Mutations of a nanobody directed at a Bacteroidales epimerase/dehydratase domain protein

Target sequence: MKSKILLTGATGYIGYNIAKQLLQTGYSLRFFVRNPKDCILGMNAEIITGDIRCYSDVENAVSGCDYVIHAAGLFTFDELRKEEIYDVNVNGTKNICEAVKKCNIKRLVYGK

Starting nanobody (VHH) sequence: QVQLQESGGGTVQPGGSLKLSCSAAPEIYLRYSLFGWFRQAPGQEREFVAGIIRTGGKTYYADSVKGRFTISRDNAMNAVYLQMNSVKAEDTAVYYCAASNVITSKGPPEYYPYWGQGTQVTVSS

Backbone model:
């Protein structure tokens, strides 16, 4: 297995379960996370940290990969975080989509 | 201009102790997740010494320093430290602070895009 998969959101609820399943596949793995947590630090994957709202961080993470699984998101009903929720979920996804186009990614899997 | 700055280097006797500091500009400290100490003796390649994840504080050590050196950080001061105990002549080198967003337990230098200027440590009797 020579293809490289980028997974965003590997420390999130859905993303962590995807990460565990990907470790069984033999693909080369890269995880892009905001804050690395102990749960992923021992996994056989390249871990890159950054802010999905920052395009340069996203482009750096996507570059050199073949496939992207986008599982990052912020899910809360806290009104004080309304602008942060929008910025992560919408503008972060825009950055992923733009980087996927620029870096000639073969396939983007988008999951909420 | 200089956004990672090492200090605390100097001459120390074998078996002695020395503490190195790496001061980071706030935006650099917050931008990077992994801070590391590397060292380079004359004619040698830079080698990994220790690393710490800014959030959570997980640490990594080269086998040659494990048990003798301790890496730590102070998030309020945007600083990373290397406590060097029981130093040996082989610890003589220029010590560099470096920062990265690629998490690695013994990262080669190419995983660290951002470096300080270095501080000399000389272990001499």
């Amino acid at each position: 297995m020579k293809s490289k998969i980028l997974l965003t959101g590997a420390t999130g609820y859905i993303g962590y379960n995807i990460a565990k399943q990907l470790l069984q596949t033999g693909y080369s793995l890269r995880f892009f996370v905001r804050n690395p947590k102990d749960c992923i630090l021992g996994m056989n994957a390249e871990i890159i940290t950054g802010d999905i709202r920052c395009y340069s961080d996203v482009e750096n993470a996507v570059s050199g990969c073949d496939y992207v699984i986008h599982a990052a998101g912020l899910f809360t009903f806290d009104e004080l975080r309304k602008e942060e929720i929008y910025d992560v979920n919408v503008n972060g996804t825009k950055n992923i989509c733009e980087a996927v186009k620029k870096c000639n990614i073969k396939r983007l899997v988008y999951g909420k | 201009q200089v956004q990672l700055q090492e200090s605390g280097g100097g001459t120390v006797q074998p078996g002695g102790s020395l503490k190195l500091s790496c001061s980071a500009a706030p935006e650099i400290y917050l931008r990077y997740s992994l801070f590391g100490w590397f060292r380079q003796a004359p004619g040698q390649e830079r080698e990994f010494v220790a690393g710490i994840i800014r959030t959570g504080g997980k640490t990594y050590y080269a086998d040659s320093v494990k048990g003798r050196f301790t890496i730590s950080r102070d998030n309020a001061m945007n600083a990373v430290y290397l406590q060097m105990n029981s130093v040996k002549a082989e610890d003589t080198a220029v010590y560099y602070c470096a920062a990265s967003n690629v998490i690695t337990s013994k990262g080669p230098p190419e995983y660290y895009p951002y470096w300080g200027q270095g501080t000399q440590v000389t272990v001499s009797s």

The target is an NAD-dependent epimerase/dehydratase domain-containing protein from Bacteroidales, possibly represented here by a single domain. Residues are numbered sequentially along each chain, not by an antibody scheme. All structures and binding effects are computed, and none has been tested experimentally.

The site centers on a target strand that includes I47 and T49. In the starting model, binder CDR3 residues I103 and N101 pair with these two residues, respectively, through main-chain hydrogen bonds. In CDR1, S33 also hydrogen-bonds to target T49, and R31 forms a salt bridge with target D57. In CDR2, I53 and K58 rest against L41 in a target helix. Each variant is made from, and compared with, the best design so far, called the reference, which is initially the starting nanobody. All mutations are in the binder.

(1) T55K+I103P. T55 in CDR2 grazes target N35 and P36, while I103 lies against target I47 and T49 and shares a main-chain hydrogen bond with I47. The variant is predicted to bind far worse and is dropped. It cannot be placed reliably on the target, so its contacts are unknown. Proline lacks an amide hydrogen and could disrupt the strand pairing, although T55K may also contribute.

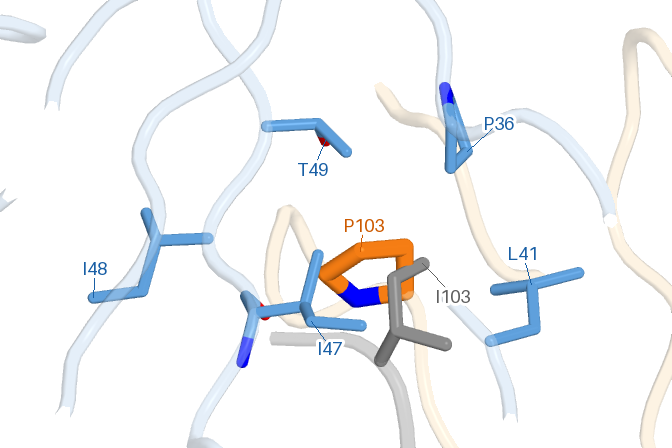
I103P laid onto the reference pose near target I47 and T49, with the old side chain gray, the new one orange and target residues blue. Throughout, dashed lines are the polar contacts of just the one model drawn; the text follows the consensus of the predictions, so the two can differ.

(2) R31N+I103W. R31 supplies the salt bridge to target D57, and I103 covers target I47 and T49. Against the reference, the variant is expected to lose on binding. Its position on the target is uncertain. Asparagine cannot replace the positive charge, and tryptophan may be too large for the space that isoleucine fills.

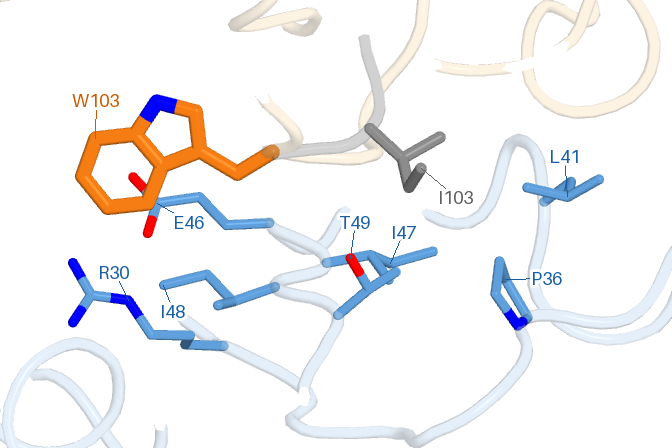
I103W with target P36, L41, I47 and T49.

(3) R31S+Y60N+I103Q. Besides R31, paired with target D57, and I103 on the target strand, this variant alters Y60, a CDR2 residue in marginal contact with target L41. Its predicted interface is worse than that of the reference, and no dependable binding mode emerges. Loss of the salt bridge and a polar amide on a largely nonpolar patch are both plausible causes.

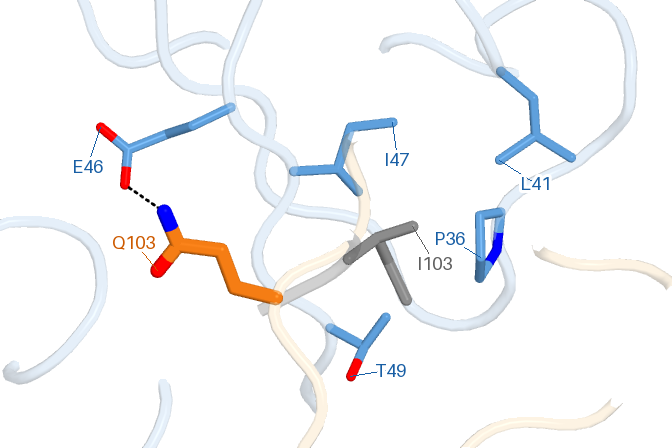
I103Q with target P36, L41, I47 and T49.

(4) S33L+N101R. Both original residues touch and hydrogen-bond to target T49, with N101 using its main chain as well as its side chain. The variant is set aside, as its computed binding is weaker. The model does not settle on an orientation. Leucine has no hydroxyl and arginine is much longer than asparagine, so the close polar fit around target T49 is probably disturbed.

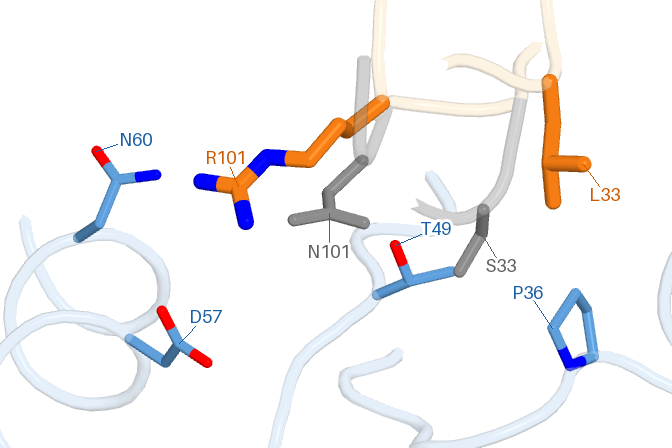
S33L+N101R with target P36, T49, D57 and N60.

(5) V102W+T104S. In CDR3, V102 only brushes target E46, I47 and I48, and T104 has no consistent contact. This pair is predicted to beat the reference on binding, and both mutations are carried forward. W102 lies against target R30, E46 and I48, while S104 contacts target E46 and I47 and hydrogen-bonds to the I47 backbone. Binder I103 now reaches target L41, which binder I53 and K58 release. The broad indole probably spans a surface that valine cannot, and the smaller serine may let the loop approach the strand, but their contributions are not separated.

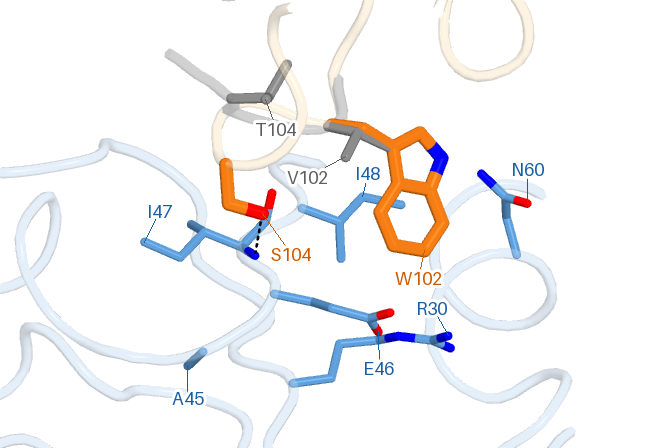
V102W+T104S with target R30, E46, I47 and I48.

(6) F35Y+W102I+S105G. W102 covers target R30, E46 and I48, whereas F35 in CDR1 and S105 in CDR3 have no stable target partner. The modeled interface is far worse than that of the reference, with no trustworthy placement. Isoleucine offers less surface than tryptophan, and glycine may loosen the loop. An effect of F35Y within the nanobody is also possible.

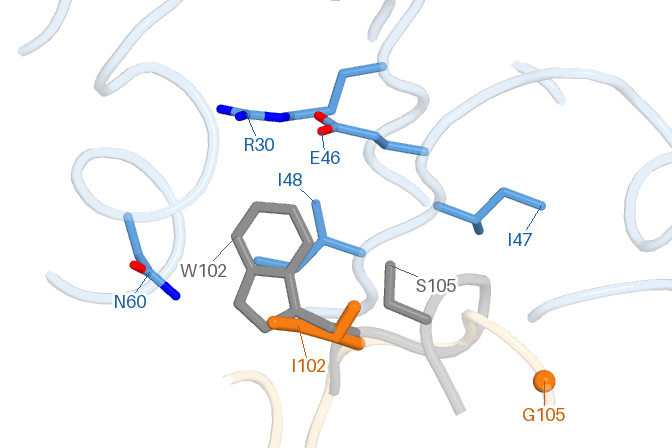
W102I+S105G laid onto the reference pose near target R30, E46 and I48.

(7) S33D+I103D. S33 hydrogen-bonds to target T49, and I103 sits among target P36, L41, I47 and T49. The variant is predicted to bind much more weakly and is discarded. Its contacts cannot be assigned. Burying a carboxylate among mostly nonpolar side chains should be costly, and added negative charge may be unwelcome at a site that includes target D57.

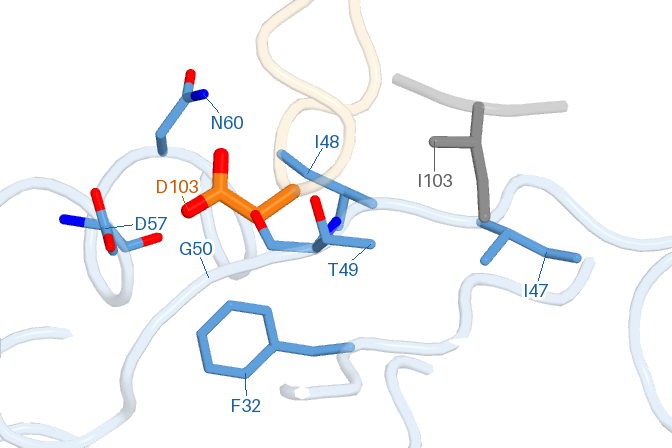
I103D laid onto the reference pose near target I47, T49 and D57.

(8) T55S+N101K+I103W. T55 lightly touches target P36, while N101 and I103 pair with target T49 and I47. Against the reference, the combination is expected to lose heavily on binding. No well-defined complex is obtained. Two larger side chains may crowd the paired backbones, which seems a likelier cause than the conservative T55S.

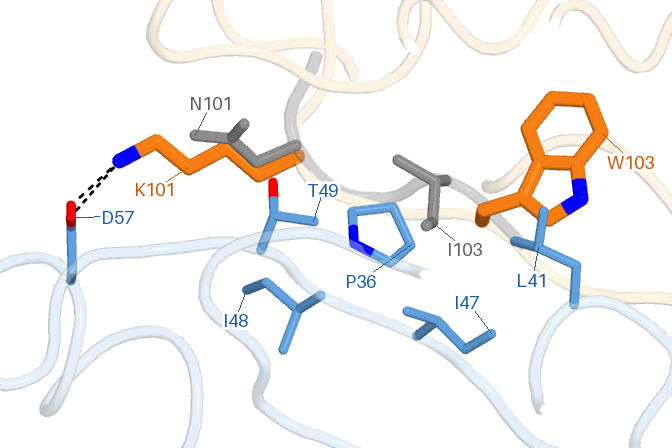
N101K+I103W with target P36, L41, I47 and T49.

(9) N101F+W102L. N101 is hydrogen-bonded to target T49, and W102 rests on target R30, E46 and I48. The computed interface is much poorer than that of the reference, and its geometry is unresolved. The phenylalanine side chain cannot reproduce the hydrogen bonding of asparagine, and leucine probably covers less of the target than the indole does.

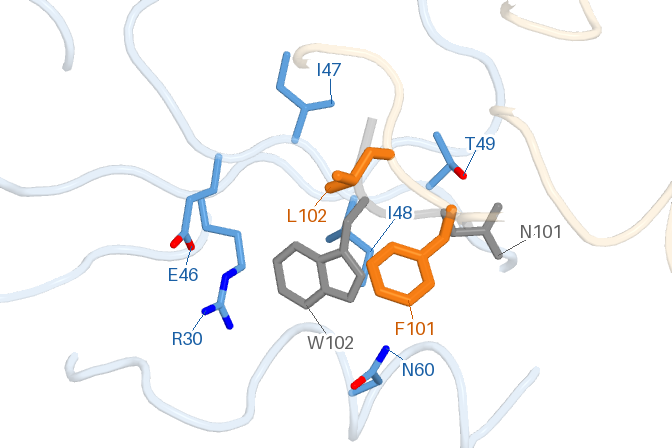
N101F+W102L laid onto the reference pose near target R30, E46, I48 and T49.

(10) I53S+S104K. I53 makes only slight contact with target P36, while S104 lies against target E46 and I47 and bonds to the I47 backbone. The variant is dropped, with far weaker predicted binding. It has no reliable orientation. Lysine may not fit where serine tucks against the strand, and I53S removes nonpolar bulk that could support the binding loops.

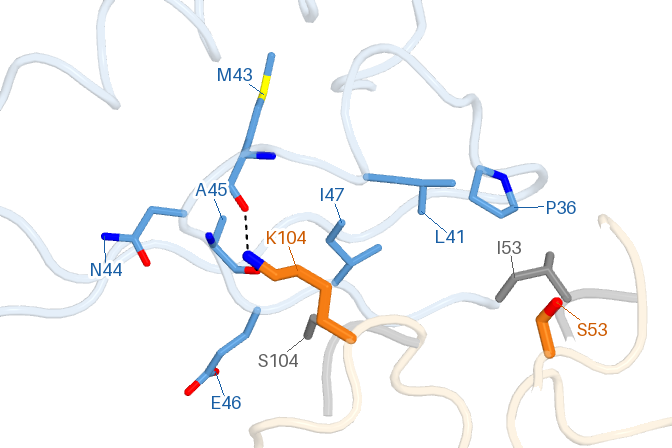
I53S+S104K with target P36, L41, E46 and I47.

(11) S33R+N101I+Y111D. S33 and N101 converge on target T49, and Y111 in CDR3 has no persistent target contact. In predicted binding, the variant falls far behind the reference. Its contacts are uncertain, but a long arginine and a branched, nonpolar isoleucine are unlikely to preserve the hydrogen bonding around target T49. The share due to Y111D is unknown.

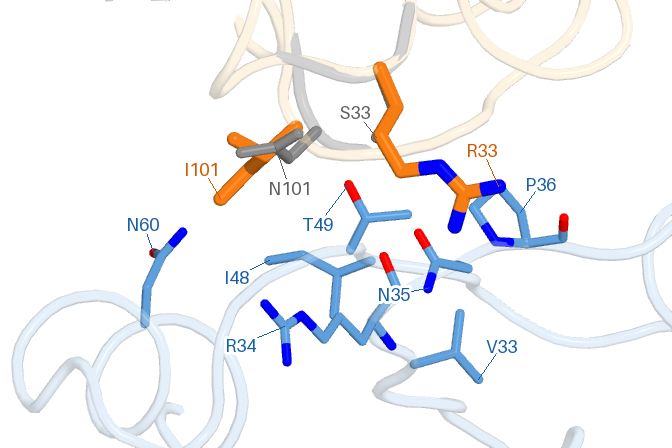
S33R+N101I laid onto the reference pose near target P36, I48 and T49.

(12) N101Y+I103L. N101 bonds to target T49, and I103 fills the patch formed by target P36, L41, I47 and T49. The predicted interface is far worse than that of the reference, and the nanobody is not placed with confidence. The bulky tyrosine is the more obvious suspect, although leucine branches differently from isoleucine and cannot be assumed harmless.

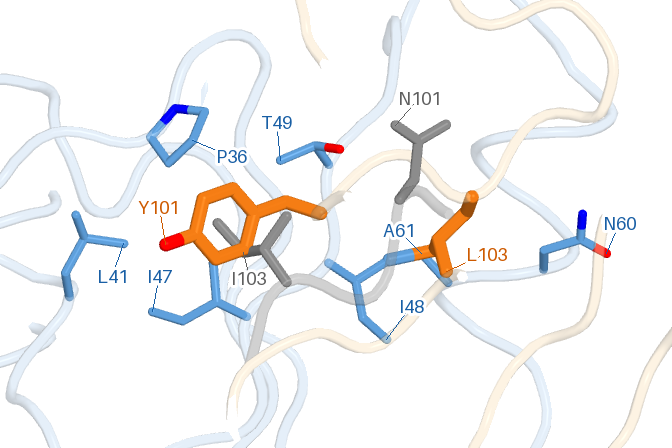
N101Y+I103L with target P36, L41, I47 and T49.

(13) I53K+Y111V. I53 skims target P36, and Y111 does not engage the target consistently. The variant is computed to bind far worse and is not kept. No clear binding mode emerges, and the sparse original contacts do not explain so large a loss. One or both residues may help to shape the binding loops.

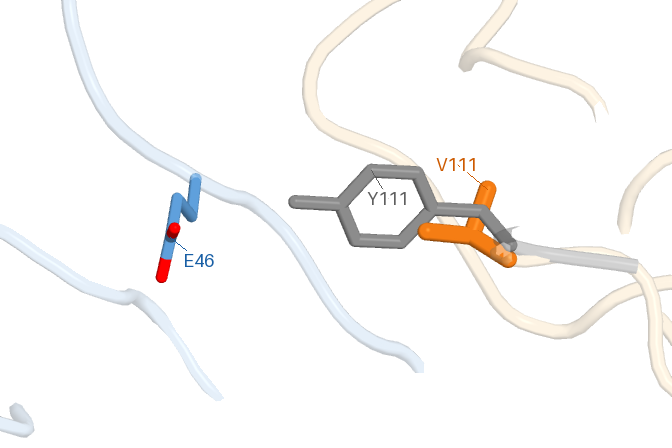
Y111V laid onto the reference pose near target E46.

(14) G56L+P109V. Neither G56 in CDR2 nor P109 in CDR3 has a regular contact with the target. Against the reference, the pair is expected to win on binding, and both mutations are retained. L56 rests against target P36 and K37, and binder I53 and K58 regain contact with target L41. Leucine plausibly extends the interface by meeting the proline ring and the aliphatic part of the lysine. V109 still has no stable partner, but an indirect effect through CDR3 cannot be excluded.

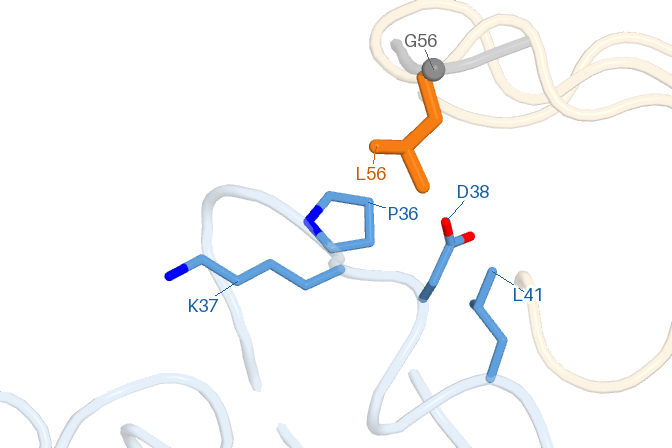
G56L with target P36, K37, D38 and L41.

(15) R31M+S33Q+N101K. R31 pairs with target D57, and S33 and N101 hydrogen-bond to target T49. The modeled interface is much worse than that of the reference, and its arrangement is uncertain. Methionine cannot form the salt bridge. Glutamine and lysine are polar but may be too long to recreate the fit at target T49.

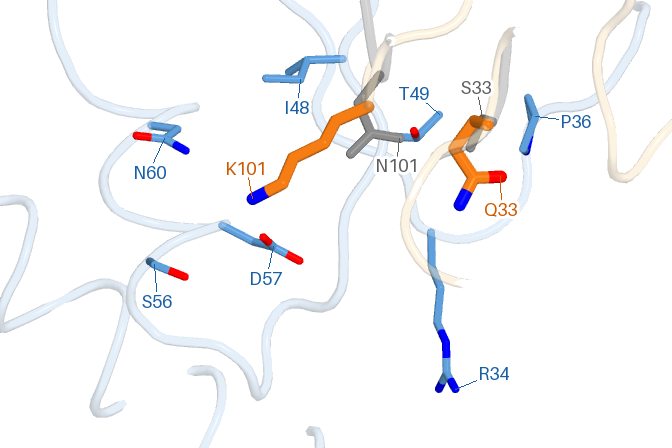
S33Q+N101K laid onto the reference pose near target T49, D57 and N60.

(16) Y60F+W102I. Y60 just reaches target L41, and W102 spans target R30, E46 and I48. The variant is predicted to bind far worse and is discarded. F60 has no lasting contact, and I102 keeps only target I48. Binder S104 also loses its contacts with target E46 and I47, including the hydrogen bond, while binder Y111 gains a hydrogen bond to target E46. This suggests that tryptophan both covers the target and holds the adjoining loop in place. Variants 6 and 9 agree, although position 102 is never mutated alone.

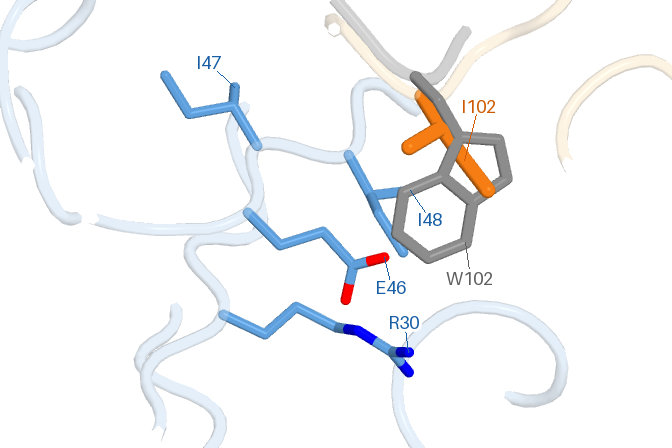
W102I with target R30, E46, I47 and I48.

(17) K106P+P108S+Y111R. In CDR3, K106 and P108 have no consistent target contact, and Y111 grazes target E46. The combination is predicted to outperform the reference on binding, and all three mutations are kept. R111 forms a salt bridge with target E46, although it also approaches the like charge of target R30. Binder S104 gains a main-chain hydrogen bond with the backbone of target I47. The attraction probably outweighs the repulsion, and P106 and S108, which do not engage the target steadily, may help by reshaping the loop.

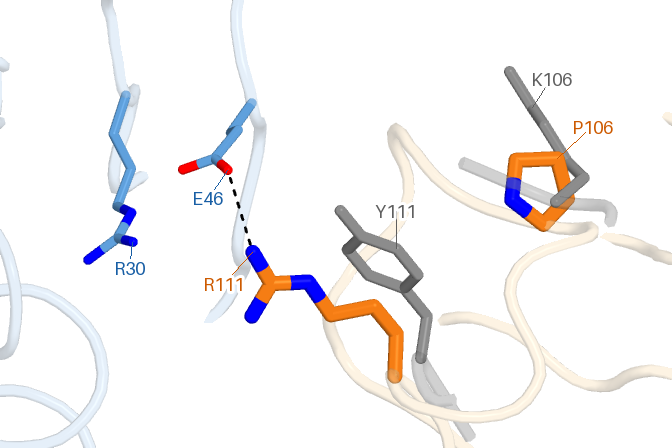
K106P+Y111R with target R30 and E46.

The best design overall is variant 17, which carries G56L+V102W+T104S+K106P+P108S+P109V+Y111R. It is predicted to bind far better than the starting nanobody, and its interface is modeled with confidence.

Final sequence: QVQLQESGGGTVQPGGSLKLSCSAAPEIYLRYSLFGWFRQAPGQEREFVAGIIRTLGKTYYADSVKGRFTISRDNAMNAVYLQMNSVKAEDTAVYYCAASNWISSPGSVERYPYWGQGTQVTVSS

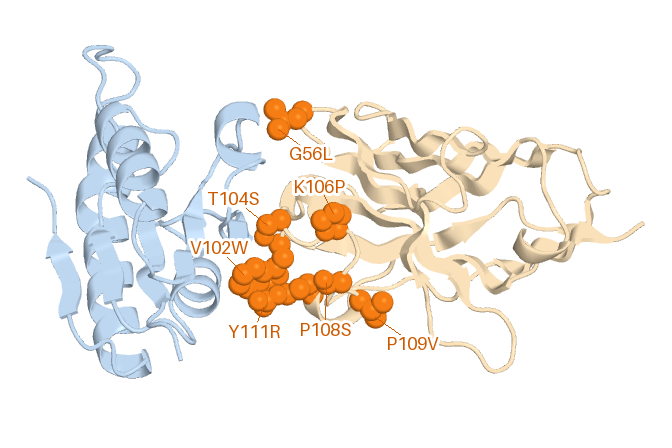
The whole final complex, with the target pale blue, the binder pale orange and the side chains that differ from the start shown as orange spheres.

The predictions favor a binder whose CDR3 runs along target strand E46 to T49 and pairs with its backbone. In the binder, this calls for a compact hydrogen-bonding asparagine at 101 for target T49, a large aromatic tryptophan at 102 over target R30, E46 and I48, a nonpolar isoleucine at 103 among target P36, L41, I47 and T49, and a small serine at 104 beside target I47. Around this core, the favored design keeps S33 against target T49 and sets the positive charges of R31 and R111 opposite target D57 and E46. Its CDR2 adds packing, with L56 against target P36 and K37, and I53 and K58 against target L41.

The predictions disfavor longer or charged side chains at binder positions 33 and 101, smaller aliphatic residues at 102, and lysine at 104. They also argue against proline, polar residues or tryptophan at 103, polar replacements of I53, and loss of the charge at 31. Because every variant combines mutations, these preferences are inferred from recurring patterns and modeled contacts, and none is established for a single mutation.